The target is an LTXXQ motif family protein from Flavobacteriales.

Target sequence: MKKIIITLLFLAISFNSFSQKQKRGKHIKALKIAFITERLDLTTEEAEQFWPVYNAFETQRESLRKESRELRRGLDIETISDKEANDLVNSLISLENKRHSIQTNQIKDLLKVLPAKKIILLKATEDAFNKRMFEEMKKRKEQFRKNKP

Starting binder sequence: MELSEEEYEETLFFAKEYAEMQDDIPTEDLDPDEQVKVAKAALKAIDSGDLDKKEEAIEIARNSNLGELAELYIEEIEIMFSEN

In silico complex, binder last:
């Protein structure tokens, strides 16, 4: 029953995402919440404590990716000065240190609210969600082909 | 072997949806030919499961000008080839 509900949510998001792009991120987040909650077998109490922590770290990861994108935007290796190149290398090192800290701090904070066994399963569960989303996007590509005039 | 107009449009649709769904990455400033090239390579590798195509797709993404989006494609390829 839970697998059927999650499958229907994937189908609903795929269909509606075509017409409502600005709401798509909220639907994907809702689907991810349902998927991880089910796969980790989170109790109601665990889910209430887990999701604020998980989402705060996901926000930090999103911010870090945006920072990395802005750092690389407009880069032309043939025209930057040696000083600009050195500053860029230092910024890349700083970004990598931040990525590491986000990862380790997430694990530490999640241990406060979940059993360690569920934290170990989280990575595989995240990978399973990503695989499922990629497959749904392949289906959207096929639907686009079939619906083309 | 060039992509047909239909394959190009399909692949560009996929690439734009992928960027928007993953992290709301803006695509307006991204080269559509680069988006198609990287997306095509990623899809070919993932659909085949061929390790030689995996390495080719990662190389194409690394050499692209897509920045963060290229990193996301590389991560996706690694995830899809991993055993869970």
């Amino acid at each position: 029953m839970k697998k059927i509900i999650i499958t229907l949510l994937f189908l609903a998001i795929s269909f509606n995402s075509f017409s409502q792009k600005q709401k798509r991120g909220k639907h994907i987040k809702a689907l991810k919440i349902a998927f991880i909650t089910e796969r980790l077998d989170l109790t109601t109490e665990e889910a209430e404590q887990f999701w604020p922590v998980y989402n705060a770290f996901e926000t930090q990861r999103e911010s870090l990716r945006k920072e990395s994108r802005e750092l690389r935007r407009g880069l032309d290796i043939e025209t930057i000065s040696d000083k600009e190149a050195n500053d860029l290398v230092n910024s890349l090192i700083s970004l990598e240190n931040k990525r590491h800290s986000i990862q380790t701090n997430q694990i530490k904070d999640l241990l406060k609210v979940l059993p360690a066994k569920k934290i170990i399963l989280l990575k595989a569960t995240e990978d399973a969600f990503n695989k499922r989303m990629f497959e749904e996007m392949k289906k959207r590509k096929e639907q686009f082909r079939k619906n083309k005039p | 072997m060039e992509l047909s107009e239909e394959e190009y449009e399909e692949t560009l649709f996929f690439a734009k949806e992928y960027a928007e769904m993953q992290d709301d990455i803006p695509t307006e400033d991204l080269d559509p030919d680069e988006q198609v090239k990287v997306a095509k390579a990623a899809l070919k590798a993932i659909d085949s499961g061929d390790l030689d195509k995996k390495e080719e797709a990662i190389e194409i993404a690394r050499n692209s000008n897509l920045g963060e989006l290229a990193e996301l494609y590389i991560e996706e390829i690694e995830i899809m080839f991993s055993e869970n």

All structures here are modeled, and each outcome is predicted by scoring the modeled interface, not measured.

Round 1. Binder L43, in helix 2, rests against target F134, K138 and K141, and binder I79, in helix 4, against target D127, N130 and K131. How do the replacements L43→Y and I79→Y fare against the starting design, the first reference?

Prediction: The variant scores far below the reference, which stays. It has no reliable placement on the target. The tyrosines may be too bulky, though neither is tested alone.

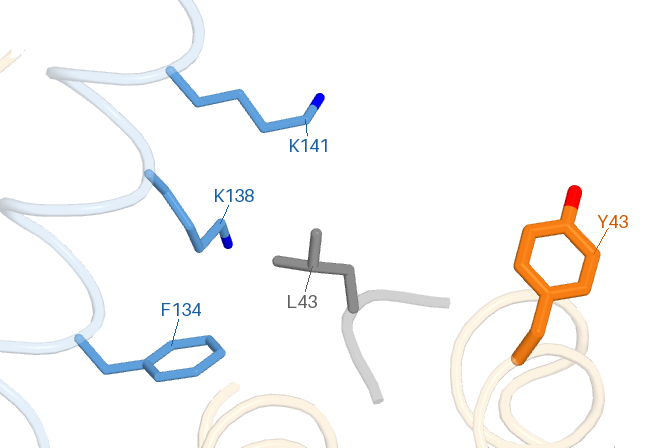
L43→Y is overlaid on the earlier pose beside target F134, K138 and K141, with the old side chain gray, the new one orange and target residues blue. Only one of the repeated predictions is pictured each time, with dashes for its possible hydrogen bonds; a bond that most other predictions lack is treated as absent in the text.

Round 2. Binder Q22, in helix 1, makes no consistent contact with the target. What does Q22→F do?

Prediction: It scores above the reference and is carried forward. F22 also lacks a consistent partner, so direct contacts do not explain the gain. Nearby, binder Y18 reaches target F134, and binder D24 takes over from D23 in pairing with target R65, suggesting an indirect effect.

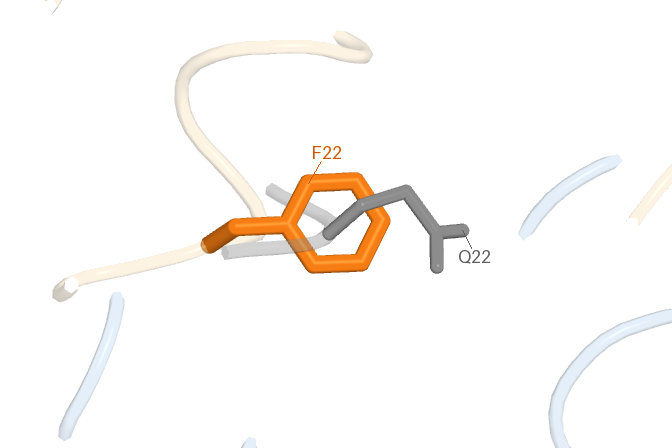
Q22→F is shown, with no target residue near enough to draw.

Round 3. Binder E76, in helix 4, lies against target N130 and F134. How does E76→F compare?

Prediction: This replacement scores below the reference and is dropped. The ring keeps target F134 but not N130, while binder F14 and L43 lose target K138. A rigid ring here may crowd the neighboring packing.

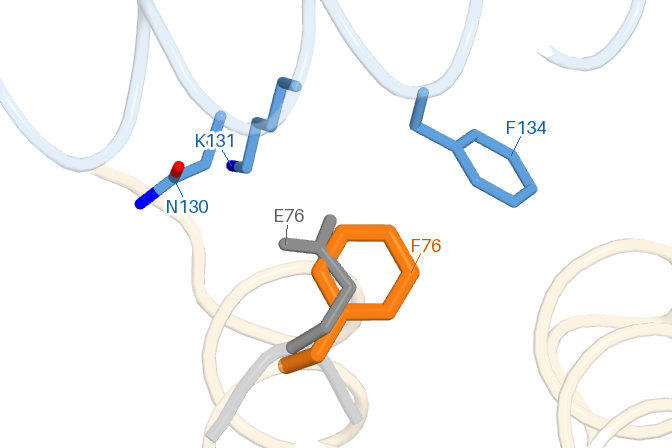
E76→F appears with target N130, K131 and F134.

Round 4. Binder Y18, in helix 1, touches target F134, while binder Y73, in helix 4, has no regular partner. What follows from Y18→I and Y73→W?

Prediction: Scoring above the reference, the pair is kept. Both new side chains meet target F134, and I18 also meets target M137. Binder F22 now settles against target N130, M133 and F134. A fuller hydrophobic cluster probably helps, but the credit cannot be divided.

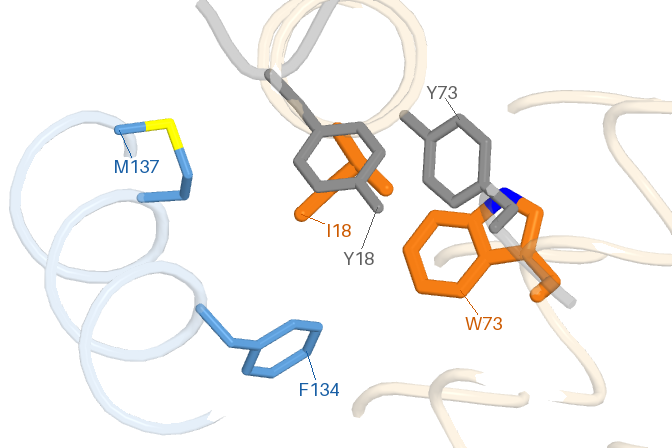
Y18→I and Y73→W appear with target F134 and M137.

Round 5. In helix 1, binder F13 contacts target R140, K141 and F144, and binder M21 contacts target I28 and M137. What about F13→E with M21→F?

Prediction: The result is about level with the reference, which stands. E13 gives up the old ring's contacts, whereas F21 keeps its partners and adds target M133. The changes may cancel, or both may matter little.

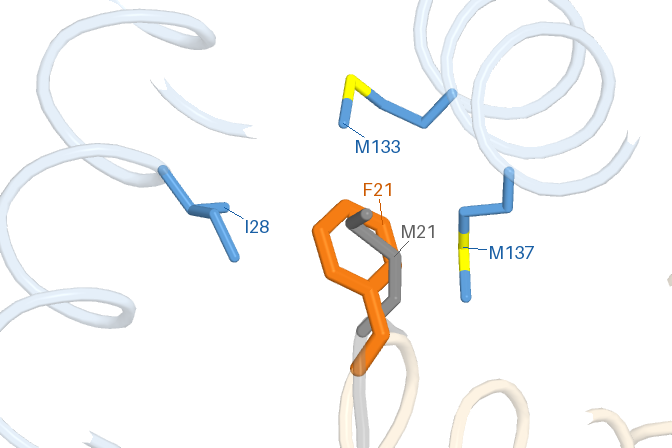
M21→F is shown with target I28, M133 and M137.

Round 6. Binder F13 still contacts target R140, K141 and F144, and binder I18 touches target F134 and M137. Binder E76 meets target F134 and hydrogen-bonds to N130, while binder L51, in helix 3, has no regular partner. How do F13→E, I18→V, L51→E and E76→M fare?

Prediction: Together they score above the reference and replace it. V18 and M76 preserve the hydrophobic contacts, and binder F22 adds target M137. Neither new glutamate finds a consistent partner, though negative charge may suit this lysine- and arginine-rich target. No single replacement can be credited.

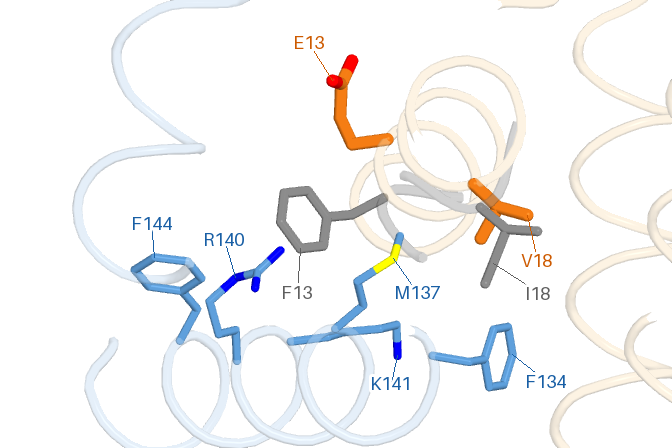
I18→V and F13→E appear with target F134, M137, R140, K141 and F144.

Round 7. Binder F22 lies against target N130, M133, F134 and M137. In helix 4, binder E68 forms a salt bridge with target R69, and binder I79 touches target D127 and K131. What do F22→Y, E68→P and I79→F do?

Prediction: They score far below the reference and are discarded. The model finds no dependable binding arrangement. A buried hydroxyl, a proline that disturbs the helix and removes a salt bridge, or extra bulk could each contribute.

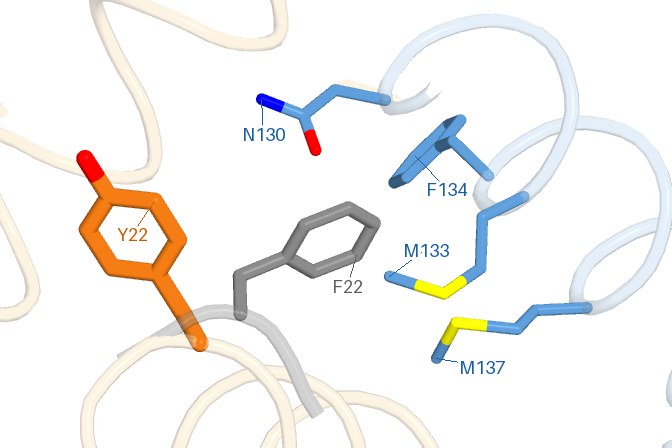
F22→Y is overlaid on the earlier pose with target N130, M133, F134 and M137.

Round 8. Binder E6, in the opening loop, pairs with target K148. Binder D23, in helix 1, has a backbone hydrogen bond with target R69, and binder M76 touches target F134. How do E6→F, D23→N and M76→Q compare?

Prediction: This set scores above the reference and is adopted. F6 lies along target K141, E142 and R145, while N23 keeps the backbone bond and adds target R65. Q76 retains target F134 and hydrogen-bonds to N130. Both the added polar bond and ring packing against the carbon stretches of charged side chains plausibly help.

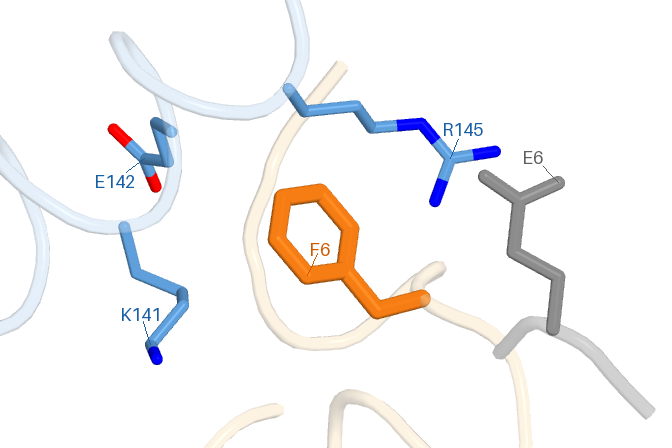
E6→F appears with target K141, E142 and R145, the old binder overlaid on the new pose.

Round 9. Binder loop residues L3 and F6 together cover target K138, K141, E142 and R145. Binder F14, in helix 1, meets target F134, M137, K138 and K141, and binder I46, in helix 2, meets target F134. What comes of L3→I, F6→V, F14→Y and I46→V?

Prediction: The reference stays, as the variant scores far below it. I3 disengages, V6 only grazes target K148, and Y14 loses target K138, although V46 keeps its partner. The loop's lost packing is a likely contributor.

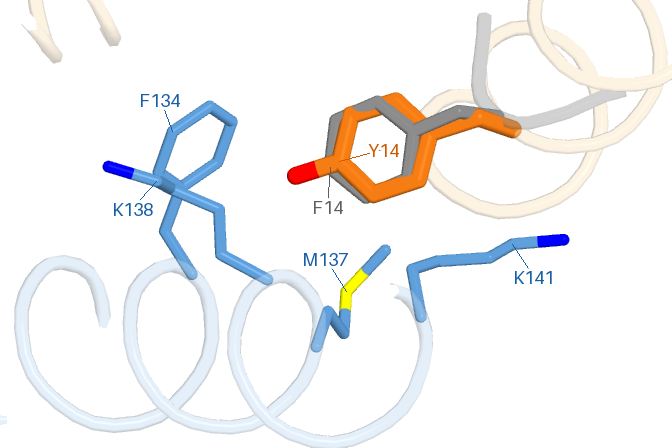
F14→Y is shown with target F134, M137, K138 and K141.

Round 10. Binder L43 touches target F134 and K138, and binder M80, in helix 4, touches target K131, F134 and E135. What happens with L43→A and M80→E?

Prediction: The pair scores far below the reference and is dropped, with no trustworthy placement to inspect. Both replacements probably strip hydrophobic cover from target F134, and the glutamate may also repel target E135.

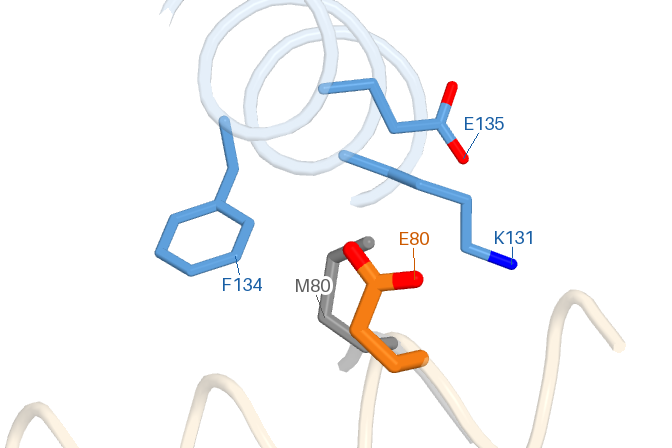
M80→E is overlaid on the earlier pose with target K131, F134 and E135.

Round 11. Binder E17, in helix 1, pairs with target K141, and binder F22 covers target N130, M133, F134 and M137. Binder loop residue I25 brushes target R69, while binder E75, in helix 4, has no regular partner. How do E17→D, F22→L, I25→W and E75→D fare?

Prediction: They score far below the reference and are not kept. The binder shifts, with D17 pairing with target R24 and W25 meeting target K66 and R69. D75 remains unengaged, and L22 merely skims target N130. Losing the ring's broad packing may be the main cost.

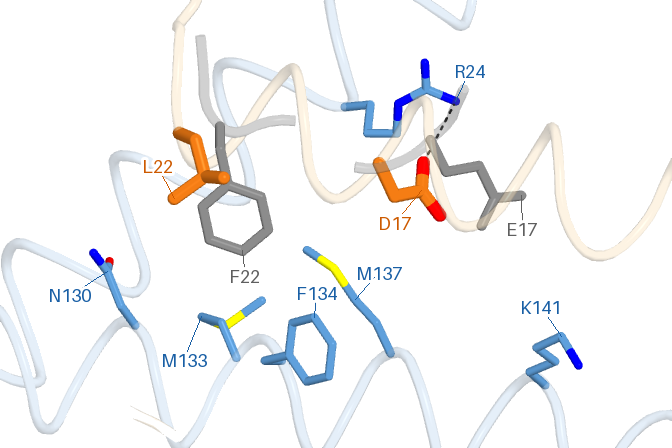
E17→D and F22→L appear with target R24, N130, M133, F134, M137 and K141.

Round 12. Binder L3 lies along target K138, K141 and E142, with a backbone hydrogen bond to the last. Binder I46 meets target F134, and the binder's terminal N84 grazes target A124, D127, A128 and K131. What about L3→H, I46→S and N84→I?

Prediction: Scoring far below the reference, this set is discarded. The binder repositions, H3 moves to target K148, and I84 stays peripheral. S46 still touches target F134, but a small polar group probably covers that ring poorly, and the displaced loop may add to the loss.

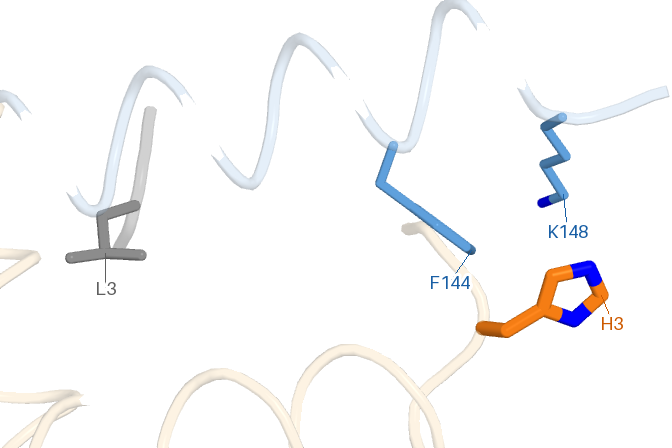
L3→H appears with target F144 and K148, the old binder overlaid on the new pose.

Round 13. Binder Q76 hydrogen-bonds to target N130 and rests on F134. What does Q76→R do?

Prediction: It scores below the reference, so glutamine stays. R76 touches target N130 without the hydrogen bond and leaves F134. Like phenylalanine earlier, arginine may be too large for a site that accommodates glutamate, methionine and glutamine.

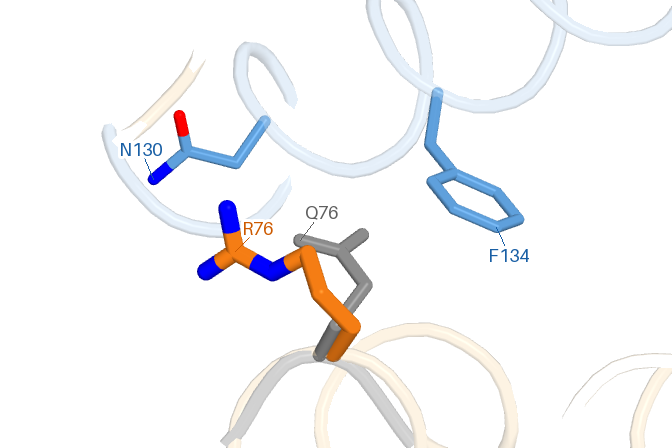
Q76→R is shown with target N130 and F134.

Round 14. Binder M1 brushes target E142 and R145, and binder L3 covers target K138, K141 and E142. Binder E10, in helix 1, forms salt bridges with target R145 and K148, as binder loop residue D24 does with target K21. How do M1→F, L3→I, E10→A and D24→P compare?

Prediction: The combination scores below the reference and is dropped. F1 and I3 lack consistent contacts, A10 meets target F144, and P24 makes a backbone hydrogen bond with target R69. These gains apparently cannot offset the lost salt bridges and loop packing.

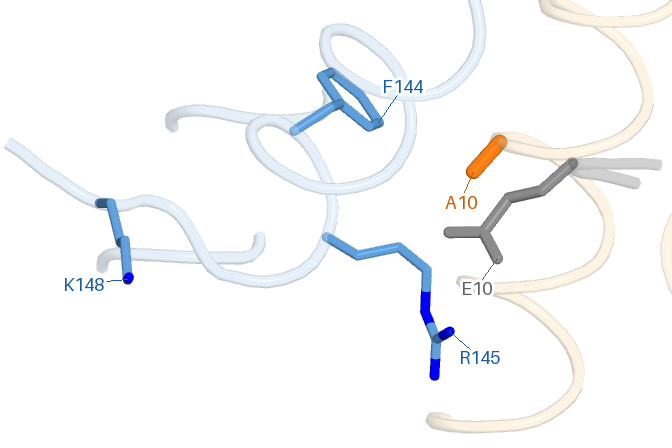
E10→A appears with target F144, R145 and K148.

Round 15. Binder N23 contacts target R65 and R69, and binder E68 pairs with target R69. In the binder's tail, S82 has a backbone hydrogen bond with target K131, and N84 skims target A124, D127, A128 and K131. What follows from N23→Q, E68→Y, S82→Y and N84→V?

Prediction: The variant scores far below the reference, which stands. Q23 hydrogen-bonds to target R65, which Y68 also touches. Y82 only brushes target K131, and V84 meets target D127 and A128. The missing salt bridge and backbone bonds may matter, as may binder F22 losing target N130 and M133.

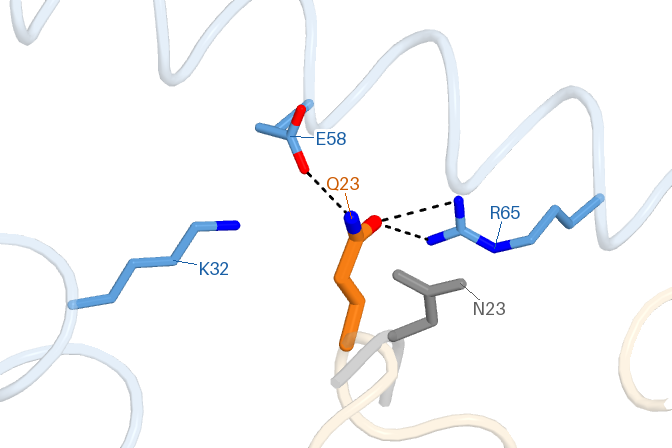
N23→Q appears with target K32, E58 and R65, the old binder overlaid on the new pose.

Round 16. Binder W73 rests on target F134, while binder N84 lightly contacts target A124, D127, A128 and K131. What happens with W73→V and N84→L?

Prediction: They score below the reference and are set aside. L84 meets target D127, but V73 has no regular partner, and binder F6 loses target K141 and E142. Valine is probably too short to reach target F134.

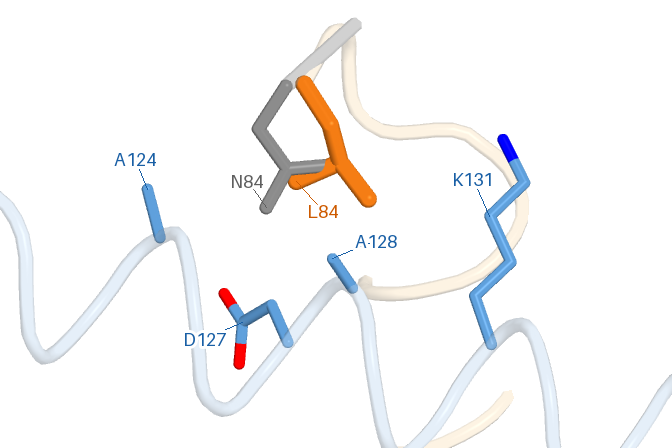
N84→L is shown with target A124, D127, A128 and K131.

Round 17. Binder F6 lies along target K141, E142 and R145, and binder E68 pairs with target R69. How do F6→Y and E68→R fare?

Prediction: The reference remains, with the pair scoring far below it. Y6 moves to target K148, and R68 sits beside the like-charged target R72. Exchanging attraction for repulsion is a plausible cause, though the relocated ring may share responsibility.

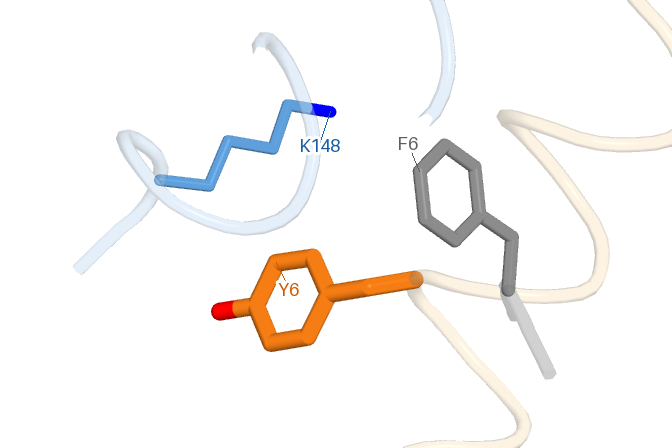
F6→Y appears with target K148, the old binder overlaid on the new pose.

Round 18. Binder E2, in the opening loop, sits near the like-charged target E142, and binder M21 touches target R24, I28, M133 and M137. What do E2→N and M21→L do?

Prediction: They score about even with the reference and are not adopted. N2 removes the like-charge encounter, and L21 keeps every partner except target M133. As in round 5, position 21 seems tolerant of another sizable hydrophobic side chain.

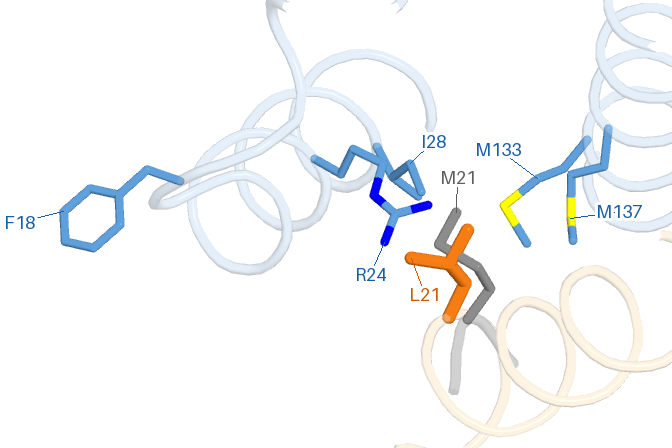
M21→L is shown with target F18, R24, I28, M133 and M137.

Round 19. Binder E2 remains near target E142, and binder V18 touches target F134. What comes of E2→D and V18→P?

Prediction: This pair scores far below the reference and is discarded. Neither new residue holds a target contact, and binder F22 loses target N130 and F134. Proline lacks a backbone amide hydrogen and likely distorts helix 1, where tyrosine, isoleucine and valine are all accommodated.

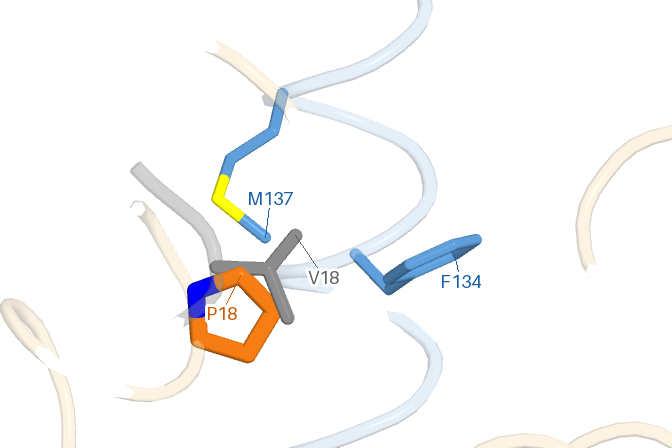
V18→P appears with target F134 and M137.

The best design overall comes from round 8. It scores far above the start, has a confidently predicted interface, and carries E6→F, F13→E, Y18→V, Q22→F, D23→N, L51→E, Y73→W and E76→Q.

Final binder sequence: MELSEFEYEETLEFAKEVAEMFNDIPTEDLDPDEQVKVAKAALKAIDSGDEDKKEEAIEIARNSNLGELAELWIEQIEIMFSEN

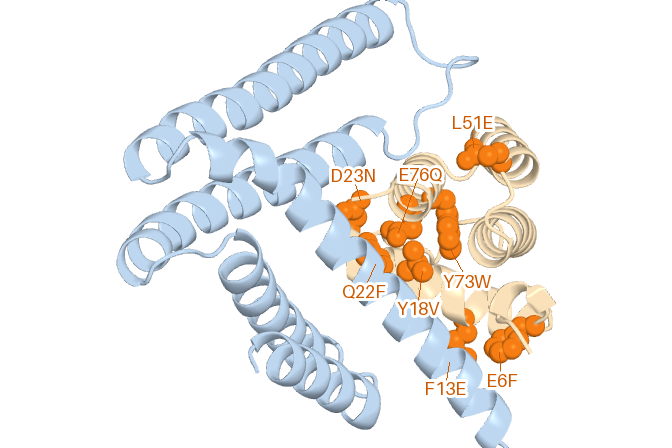
The whole final complex shows the target in pale blue and the binder in pale orange, with side chains that differ from the start as orange spheres.

The predictions favor a binder that surrounds target F134 and neighboring M133 and M137 with hydrophobic side chains. On the binder, that means aromatics at 14, 22 and 73, a compact aliphatic residue at 18, and medium to large nonpolar groups at 21, 43, 46 and 80. Binder position 76 appears to suit a flexible, medium-sized side chain such as glutamine, which also hydrogen-bonds to target N130.

Around this core, the models favor binder L3 and F6 lying along the target helix from K138 to R145, and acidic residues at binder positions 10, 13, 17, 20, 24, 47 and 68 facing the target's lysines and arginines.

The predictions disfavor phenylalanine or arginine at binder position 76. Less certainly, since these replacements come in groups, they also disfavor proline within helices, small or charged substitutes for the larger residues around target F134, aromatics at binder position 79, changes that dislodge the opening loop, and loss of the acidic side chain facing target R69.